The target was an archaeal DUF2087 domain-containing protein.

Target sequence: MSRLKGLWTILGDIDDPGEREELALVATAIQVHFPDGAVRERSVVEFMAIRFRWPASRTRRRLDALVSLGVLRCTRDLADNWTKVFQVVDRPHVPAAAAVELGA

Starting nanobody, numbered sequentially along the chain: EVQLLESGGGEVQPGGSLRLSCAASGFTVSDYLMSWYRQAPGKQREWVSVILSAGEIFYAESVKGRFTISRDNAKNTLYLQMSSLRAEDTAVYYCAKDDTDNEDPILDYWGQGTLVTVKP

Here is the predicted structure of the unmutated complex.
């Protein structure tokens, strides 16, 4: 059962259907398989590699894109070698105001 | 040099249990994604279970609830605890290390395997 309300609205503005599908796969994988709120970048990379045979760079690009779209939030864990940590935004949406807040 | 040495296989009755071990050398088990695979006679190698470097665990649907993957970082060893064994679990079991840090994945490492036979 998908819990990513609003994801398809956010992705609907992406013209390339292949890019939309890959973004949806990563967001869905995080929501379904790592539900504990936050997941390390390496865990997402490893999951996509074993499940879908993705190279690490593809996973990282899609994660960055999902952060830019407001689907994910990214922080870094200083205690763990500045590892990137991703979280699904609780009520994901991509208003123009969200892009301004990233700039702030 | 990376080496993986599986052990713990044997013959068991249906419903029985076995614990497989995979002693690793040349790398630290907890730094990498570690997997179990199996290959039954005449079939392609089949993924069984994985533990990600950060500790998240996943299973093939056919073994979920019956098999448990774990690792002991002090002994640098990966384990597969198998229970409620069935005839279809008969296979050679391999542990494997994947290198997911490279843009183009290089050679998977796995050992020689350990045979599990579930007798009727």
């Amino acid at each position: 059962m998908s819990r990513l309300k609003g994801l398809w609205t956010i992705l609907g503005d992406i013209d390339d259907p292949g890019e939309r599908e890959e973004l949806a796969l990563v967001a869905t994988a995080i929501q379904v398989h790592f539900p504990d709120g936050a997941v390390r970048e390496r865990s997402v990379v490893e999951f996509m590699a074993i499940r879908f045979r993705w190279p690490a760079s593809r996973t990282r690009r899609r994660l960055d894109a999902l952060v830019s779209l407001g689907v994910l939030r990214c922080t870094r864990d200083l205690a763990d070698n500045w590892t990137k940590v991703f979280q699904v935004v609780d009520r994901p949406h991509v208003p123009a105001a969200a892009a301004v807040e990233l700039g702030a | 040099e990376v080496q993986l040495l599986e052990s713990g296989g044997g013959e068991v009755q249906p419903g029985g249990s076995l614990r497989l071990s995979c002693a690793a050398s040349g790398f630290t088990v907890s730094d990498y994604l570690m997997s179990w695979y199996r290959q039954a006679p005449g079939k392609q190698r089949e993924w069984v279970s994985v533990i990600l470097s950060a500790g998240e665990i996943f299973y093939a649907e056919s073994v979920k609830g019956r098999f448990t993957i774990s690792r002991d970082n002090a002994k640098n060893t990966l384990y597969l605890q198998m229970s409620s064994l069935r005839a279809e679990d008969t296979a050679v079991y391999y542990c494997a290390k994947d290198d997911t840090d490279n843009e183009d994945p290089i050679l998977d490492y796995w050992g020689q395997g350990t045979l599990v036979t579930v007798k009727p």

All structures and binding effects described here were computed, and none was measured.

## Variant 1: E103W

With E103W in CDR3, the nanobody was predicted to bind far more weakly than the starting design, which remained the baseline. The glutamate had hydrogen-bonded to target S57 and rested against it, whereas the variant could not be placed reliably. A bulky indole probably suited this polar site poorly.

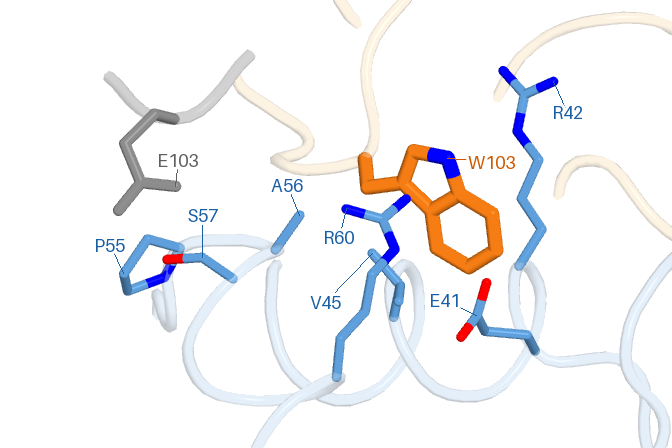
E103W laid onto the earlier pose near target A56, S57 and R60, with the old side chain gray, the new one orange and target residues blue. Only one of the repeated predictions is pictured each time, with dashes for its possible hydrogen bonds; the text counts only contacts that most of the models share.

## Variant 2: T100V

The CDR3 edit T100V improved the modelled interface and entered the baseline. Valine kept the threonine's contacts with target E46 and A49 and added V45, while binder framework residue W47 gained contact with target I50. Exchanging a hydroxyl for a methyl preserved size and branching, and probably matched this partly nonpolar helix face better.

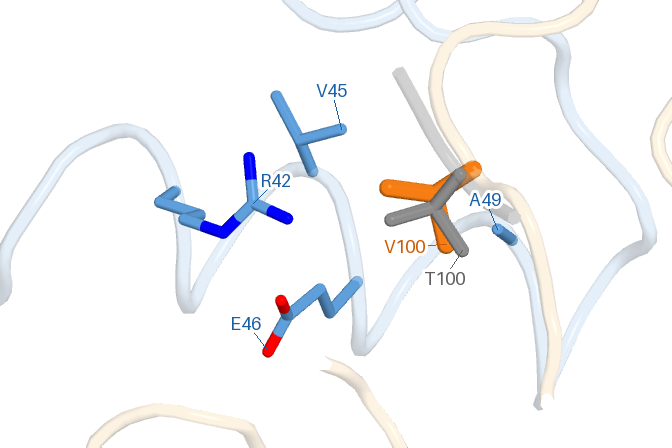
T100V beside target R42, V45, E46 and A49.

## Variant 3: F58M/I106W

F58M/I106W was much less likely to bind than the baseline, by the model. F58 in CDR2 had lain against target H33, F34 and F47, and I106 in CDR3 against target R53; afterwards no dependable pose emerged. Either removing a ring from the aromatic cluster or enlarging residue 106 could have been responsible.

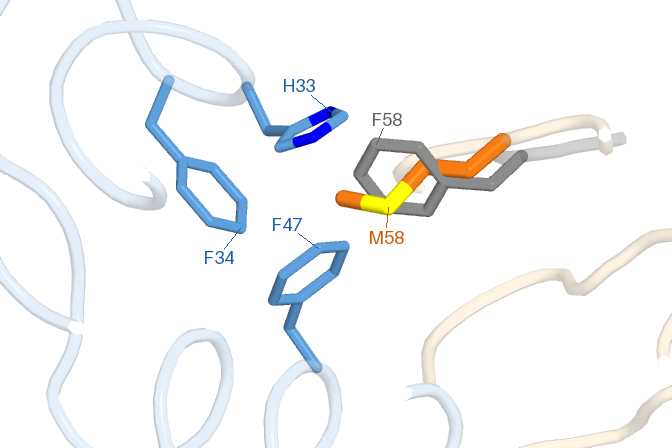
F58M with target H33, F34 and F47.

## Variant 4: L52H/P105W

The predicted effect of L52H/P105W was strongly negative. In the baseline, L52 in CDR2 touched target F34, S43 and E46, and P105 in CDR3 met target R53. The variant's placement was too uncertain to assign contacts. Histidine may have replaced leucine's nonpolar surface poorly, or tryptophan may have disturbed CDR3.

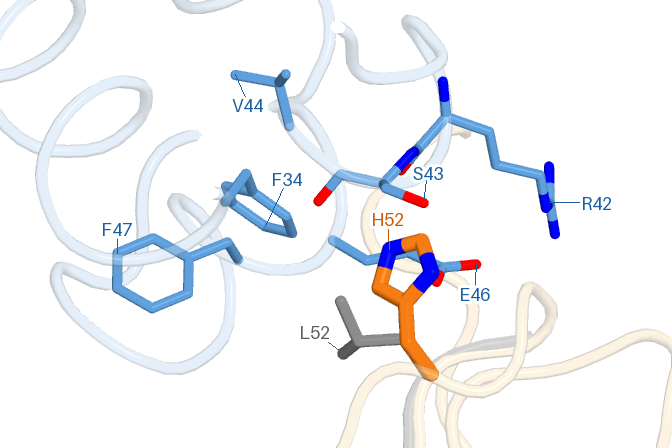
L52H superposed on the earlier pose, near target F34, S43, E46 and F47.

## Variant 5: S35Y/V100W

S35Y/V100W was far inferior to the baseline by the score. S35 in CDR1 had only grazed target I50, while binder V100 had fitted against target V45, E46 and A49. With large aromatics at both positions, no credible complex formed in the model, suggesting crowding at one site or both.

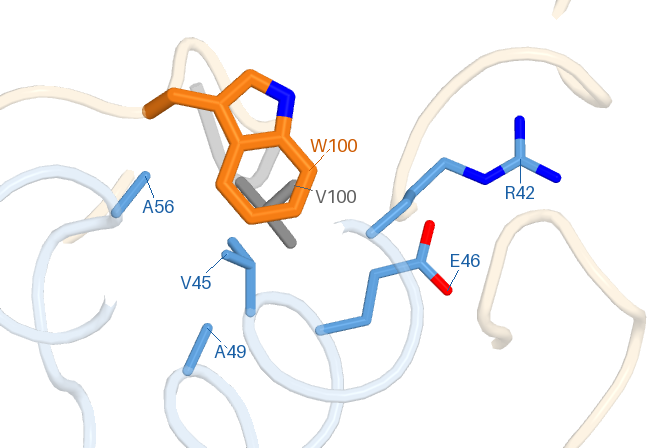
V100W among target V45, E46, A49 and A56.

## Variant 6: Y32E

Y32E in CDR1 was predicted to bind more tightly and was carried forward alongside T100V. Neither tyrosine nor glutamate made a persistent contact with the target. Elsewhere, binder D98 gained contact with target I50, while binder V100 lost target V45 and binder D101 lost its salt bridge to target R42. These changes did not clearly explain the gain.

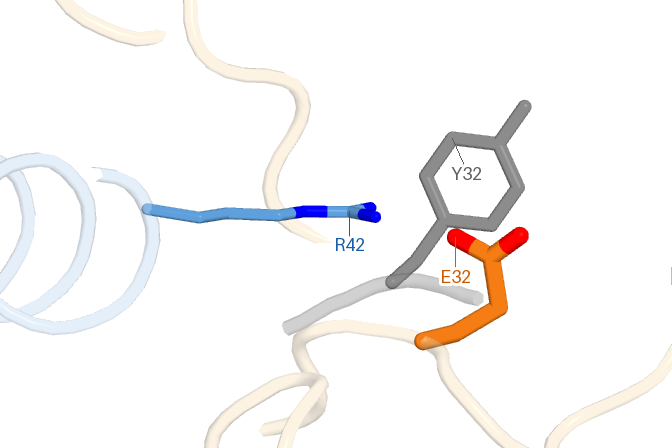
Y32E shown with target R42.

## Variant 7: S53D

The modelled interface deteriorated sharply with S53D in CDR2. Serine had hydrogen-bonded to target R42 and E46. Aspartate kept the backbone hydrogen bond to E46 and formed a salt bridge with R42, but it also brought a negative charge close to E46. That repulsion, with the loss of the hydroxyl donor, apparently outweighed the new ion pair.

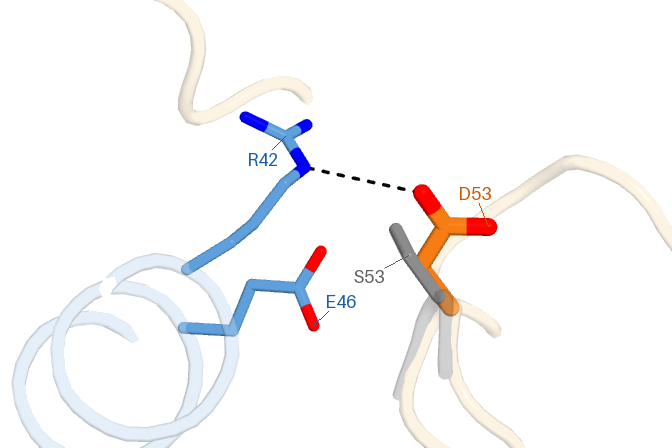
S53D next to target R42 and E46.

## Variant 8: L33N

L33N in CDR1 made binding much less likely, by the model. Leucine had contacted target E46 and I50, but asparagine kept only I50, and the pose shifted. Binder W47 moved from target I50 to F47, and binder P105 gained target R53. In CDR2, L52 lost target F34 and S53 lost its backbone hydrogen bond to target E46. The leucine's hydrophobic bulk therefore seemed to help seat the whole interface.

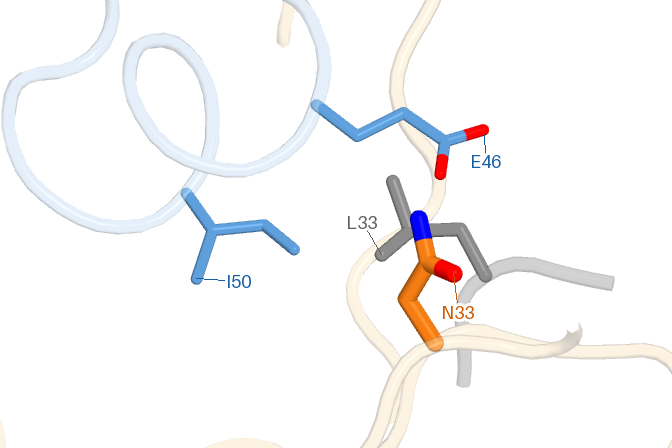
L33N facing target E46 and I50.

## Variant 9: L33R/V100Y

For L33R/V100Y, predicted binding was far weaker than for the baseline. Binder L33 and V100 had both touched target E46, with L33 also reaching target I50 and V100 target A49 and A56. The variant had no trustworthy pose. Both replacements were larger and more polar, and either may have been hard to accommodate against the helix.

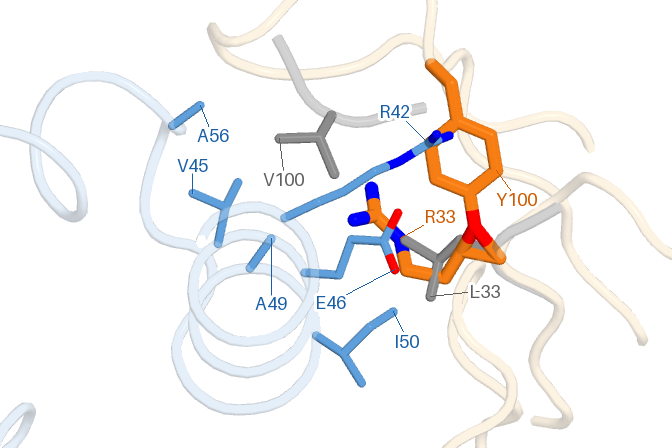
L33R/V100Y laid onto the earlier pose, near target V45, E46, A49 and I50.

## Variant 10: L52G

L52G had a large negative predicted effect. It removed the CDR2 side chain that had covered target F34, S43 and E46, and the model no longer settled on a binding mode. As a single edit, it pointed to the importance of the leucine itself, although glycine's flexibility may have compounded the lost packing.

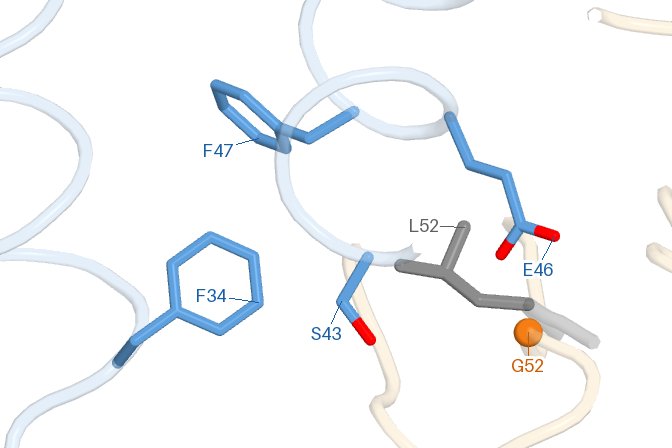
L52G with target F34, S43, E46 and F47.

## Variant 11: P105D

P105D left predicted binding about the same and was not retained. Proline had brushed target R53, and aspartate touched target P55 just as lightly. Within CDR3, V100 exchanged target E46 and A49 for V45, D101 regained its salt bridge to target R42, and E103 gained a main-chain hydrogen bond with target A56. These gains and losses may have cancelled.

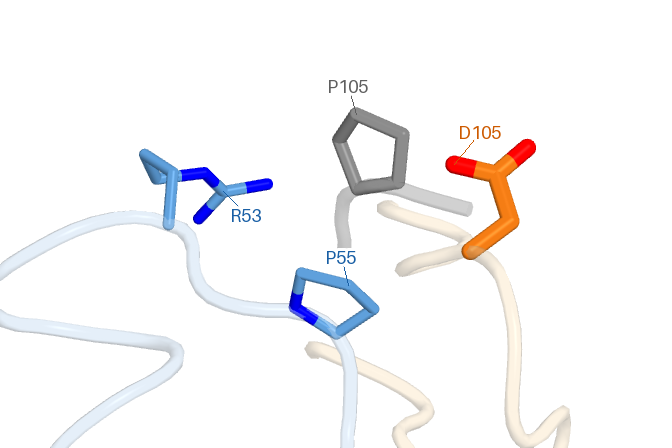
P105D near target R53 and P55.

## Variant 12: E56R/D101I

By the score, E56R/D101I was markedly inferior. E56 in CDR2 had leaned on target F34 and hydrogen-bonded to target S43, while D101 in CDR3 had shared a main-chain hydrogen bond with target A56. No reliable arrangement was found for the variant, and the charge reversal could not be separated from the hydrophobic substitution as the cause.

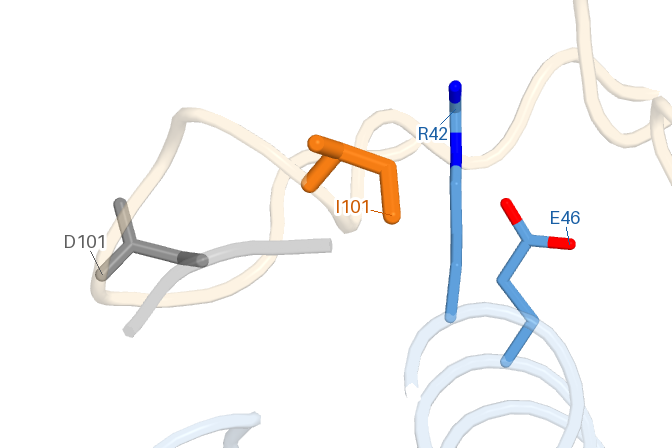
D101I superposed on the earlier pose, with target R42 and E46.

## Variant 13: D108T

The predicted effect of D108T in CDR3 was neutral, and the baseline stood. The salt bridge to target R53 became a hydrogen bond, while binder D98 left target I50 and paired with R53. This second carboxylate may have compensated for the one removed.

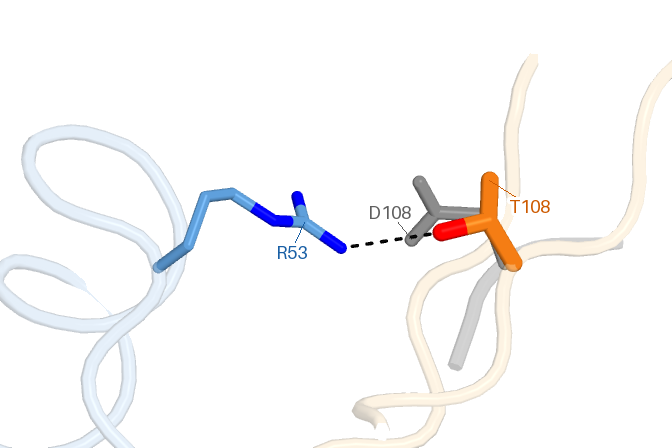
D108T beside target R53.

## Variant 14: N102D

N102D in CDR3 was about as likely to bind as the baseline, by the model, and was not adopted. Its backbone still bonded to target S57, although the side-chain hydrogen bond to the S57 backbone disappeared. Meanwhile, a hydrogen bond to target R60 became a salt bridge, plausibly an even exchange.

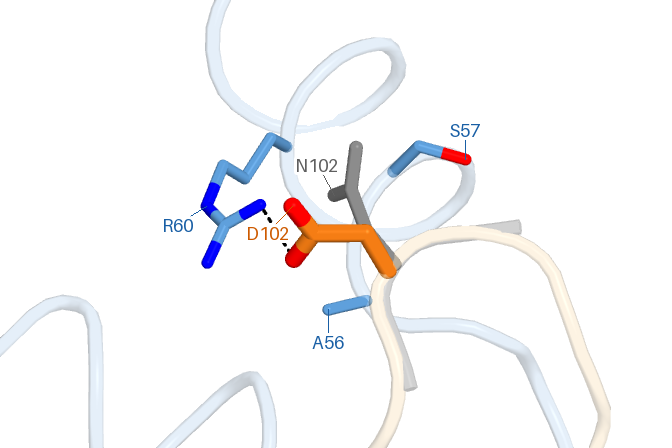
N102D with target A56, S57 and R60.

## Variant 15: S53H/N102I

With S53H/N102I, the modelled interface deteriorated greatly. Binder H53 kept the contacts with target R42 and the backbone bond to target E46, but lost serine's side-chain bond to E46. Binder I102 gave up asparagine's hydrogen bonds to target S57 and R60 and only skimmed target P55. Either loss of polar contacts could have contributed.

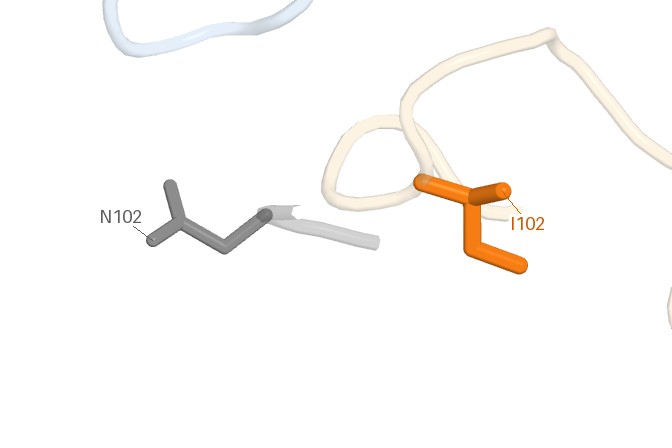
N102I with the old binder laid onto the new pose and no target residue close enough to draw.

## Variant 16: L52Y/D98Q

L52Y/D98Q was predicted to bind more weakly. Binder Y52 kept target F34 and E46, lost S43, and reached F47 and H33, hydrogen-bonding to the latter. In CDR3, Q98 touched target I50 as aspartate had. However, binder Y37, W47 and E56 lost contacts with target R53, I50 and F34, respectively. The larger ring may have gained contacts at its neighbours' expense, though a role for Q98 could not be excluded.

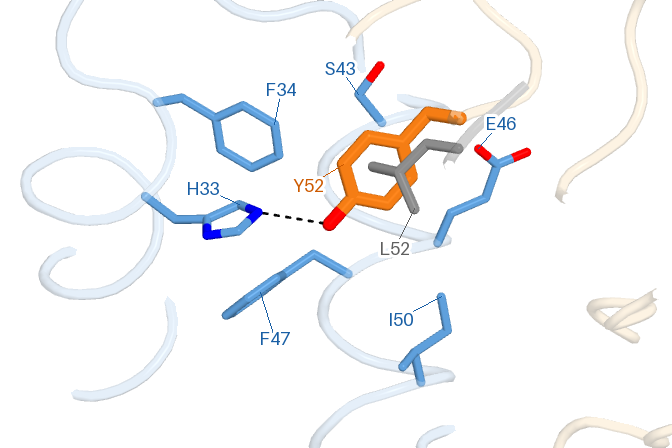
L52Y among target H33, F34, S43, E46 and F47.

## Variant 17: D98I/P105E

D98I/P105E had a positive predicted effect and became the baseline. Binder I98 retained contact with target I50, while binder E105 grazed target P55 instead of R53. Binder E103 gained main-chain hydrogen bonds with target A56 and S57, binder V100 traded target E46 and A49 for V45, and binder Y37 lost its hydrogen bond to target R53. Isoleucine was plausibly a better partner for I50 than a carboxylate, but neither edit was tested alone.

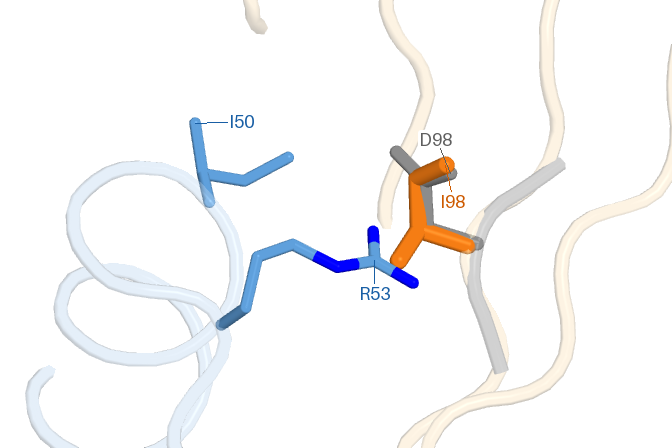
D98I beside target I50 and R53.

## The resulting design

The best design overall carried Y32E/D98I/T100V/P105E and was predicted to bind far more tightly than the start, with a confidently modelled interface.

Final sequence: EVQLLESGGGEVQPGGSLRLSCAASGFTVSDELMSWYRQAPGKQREWVSVILSAGEIFYAESVKGRFTISRDNAKNTLYLQMSSLRAEDTAVYYCAKIDVDNEDEILDYWGQGTLVTVKP

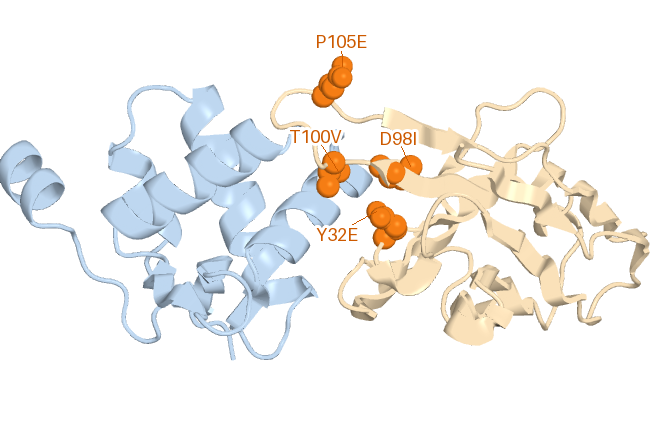
The final complex, with the target pale blue, the binder pale orange and the side chains that differ from the start as orange spheres.

The predictions favored aliphatic side chains of moderate size along the target's helix. Binder L33, V50 and I98 joined W47 around target I50, and binder V100 met target V45. Beside them, binder L52 and F58 covered the target's aromatic patch of H33, F34 and F47. Single edits supported leucine at binder positions 33 and 52 and valine at 100, whereas the case for F58 and I98 rested on paired edits.

Around this core, the model favored closely matched polar groups. A small hydroxyl at binder position 53 bridged target R42 and E46, binder E56 bonded to target S43, and binder E103 engaged target A56, S57 and R60, with binder D104 also reaching S57. Binder I106 lay against target A49, R53 and W54, and binder D108 paired with R53. Glutamate was preferred to tyrosine at binder position 32 without an evident contact, while N102D, P105D and D108T were tolerated.

The predictions argued against an acid at binder position 53, next to target E46, against shrinking the interface leucines or making them polar, and against tryptophan at binder position 103. Large aromatics at binder position 100 also fared poorly, though only tested alongside other edits. Overall, the modelled target favored snug nonpolar packing and intact hydrogen bonds over added bulk.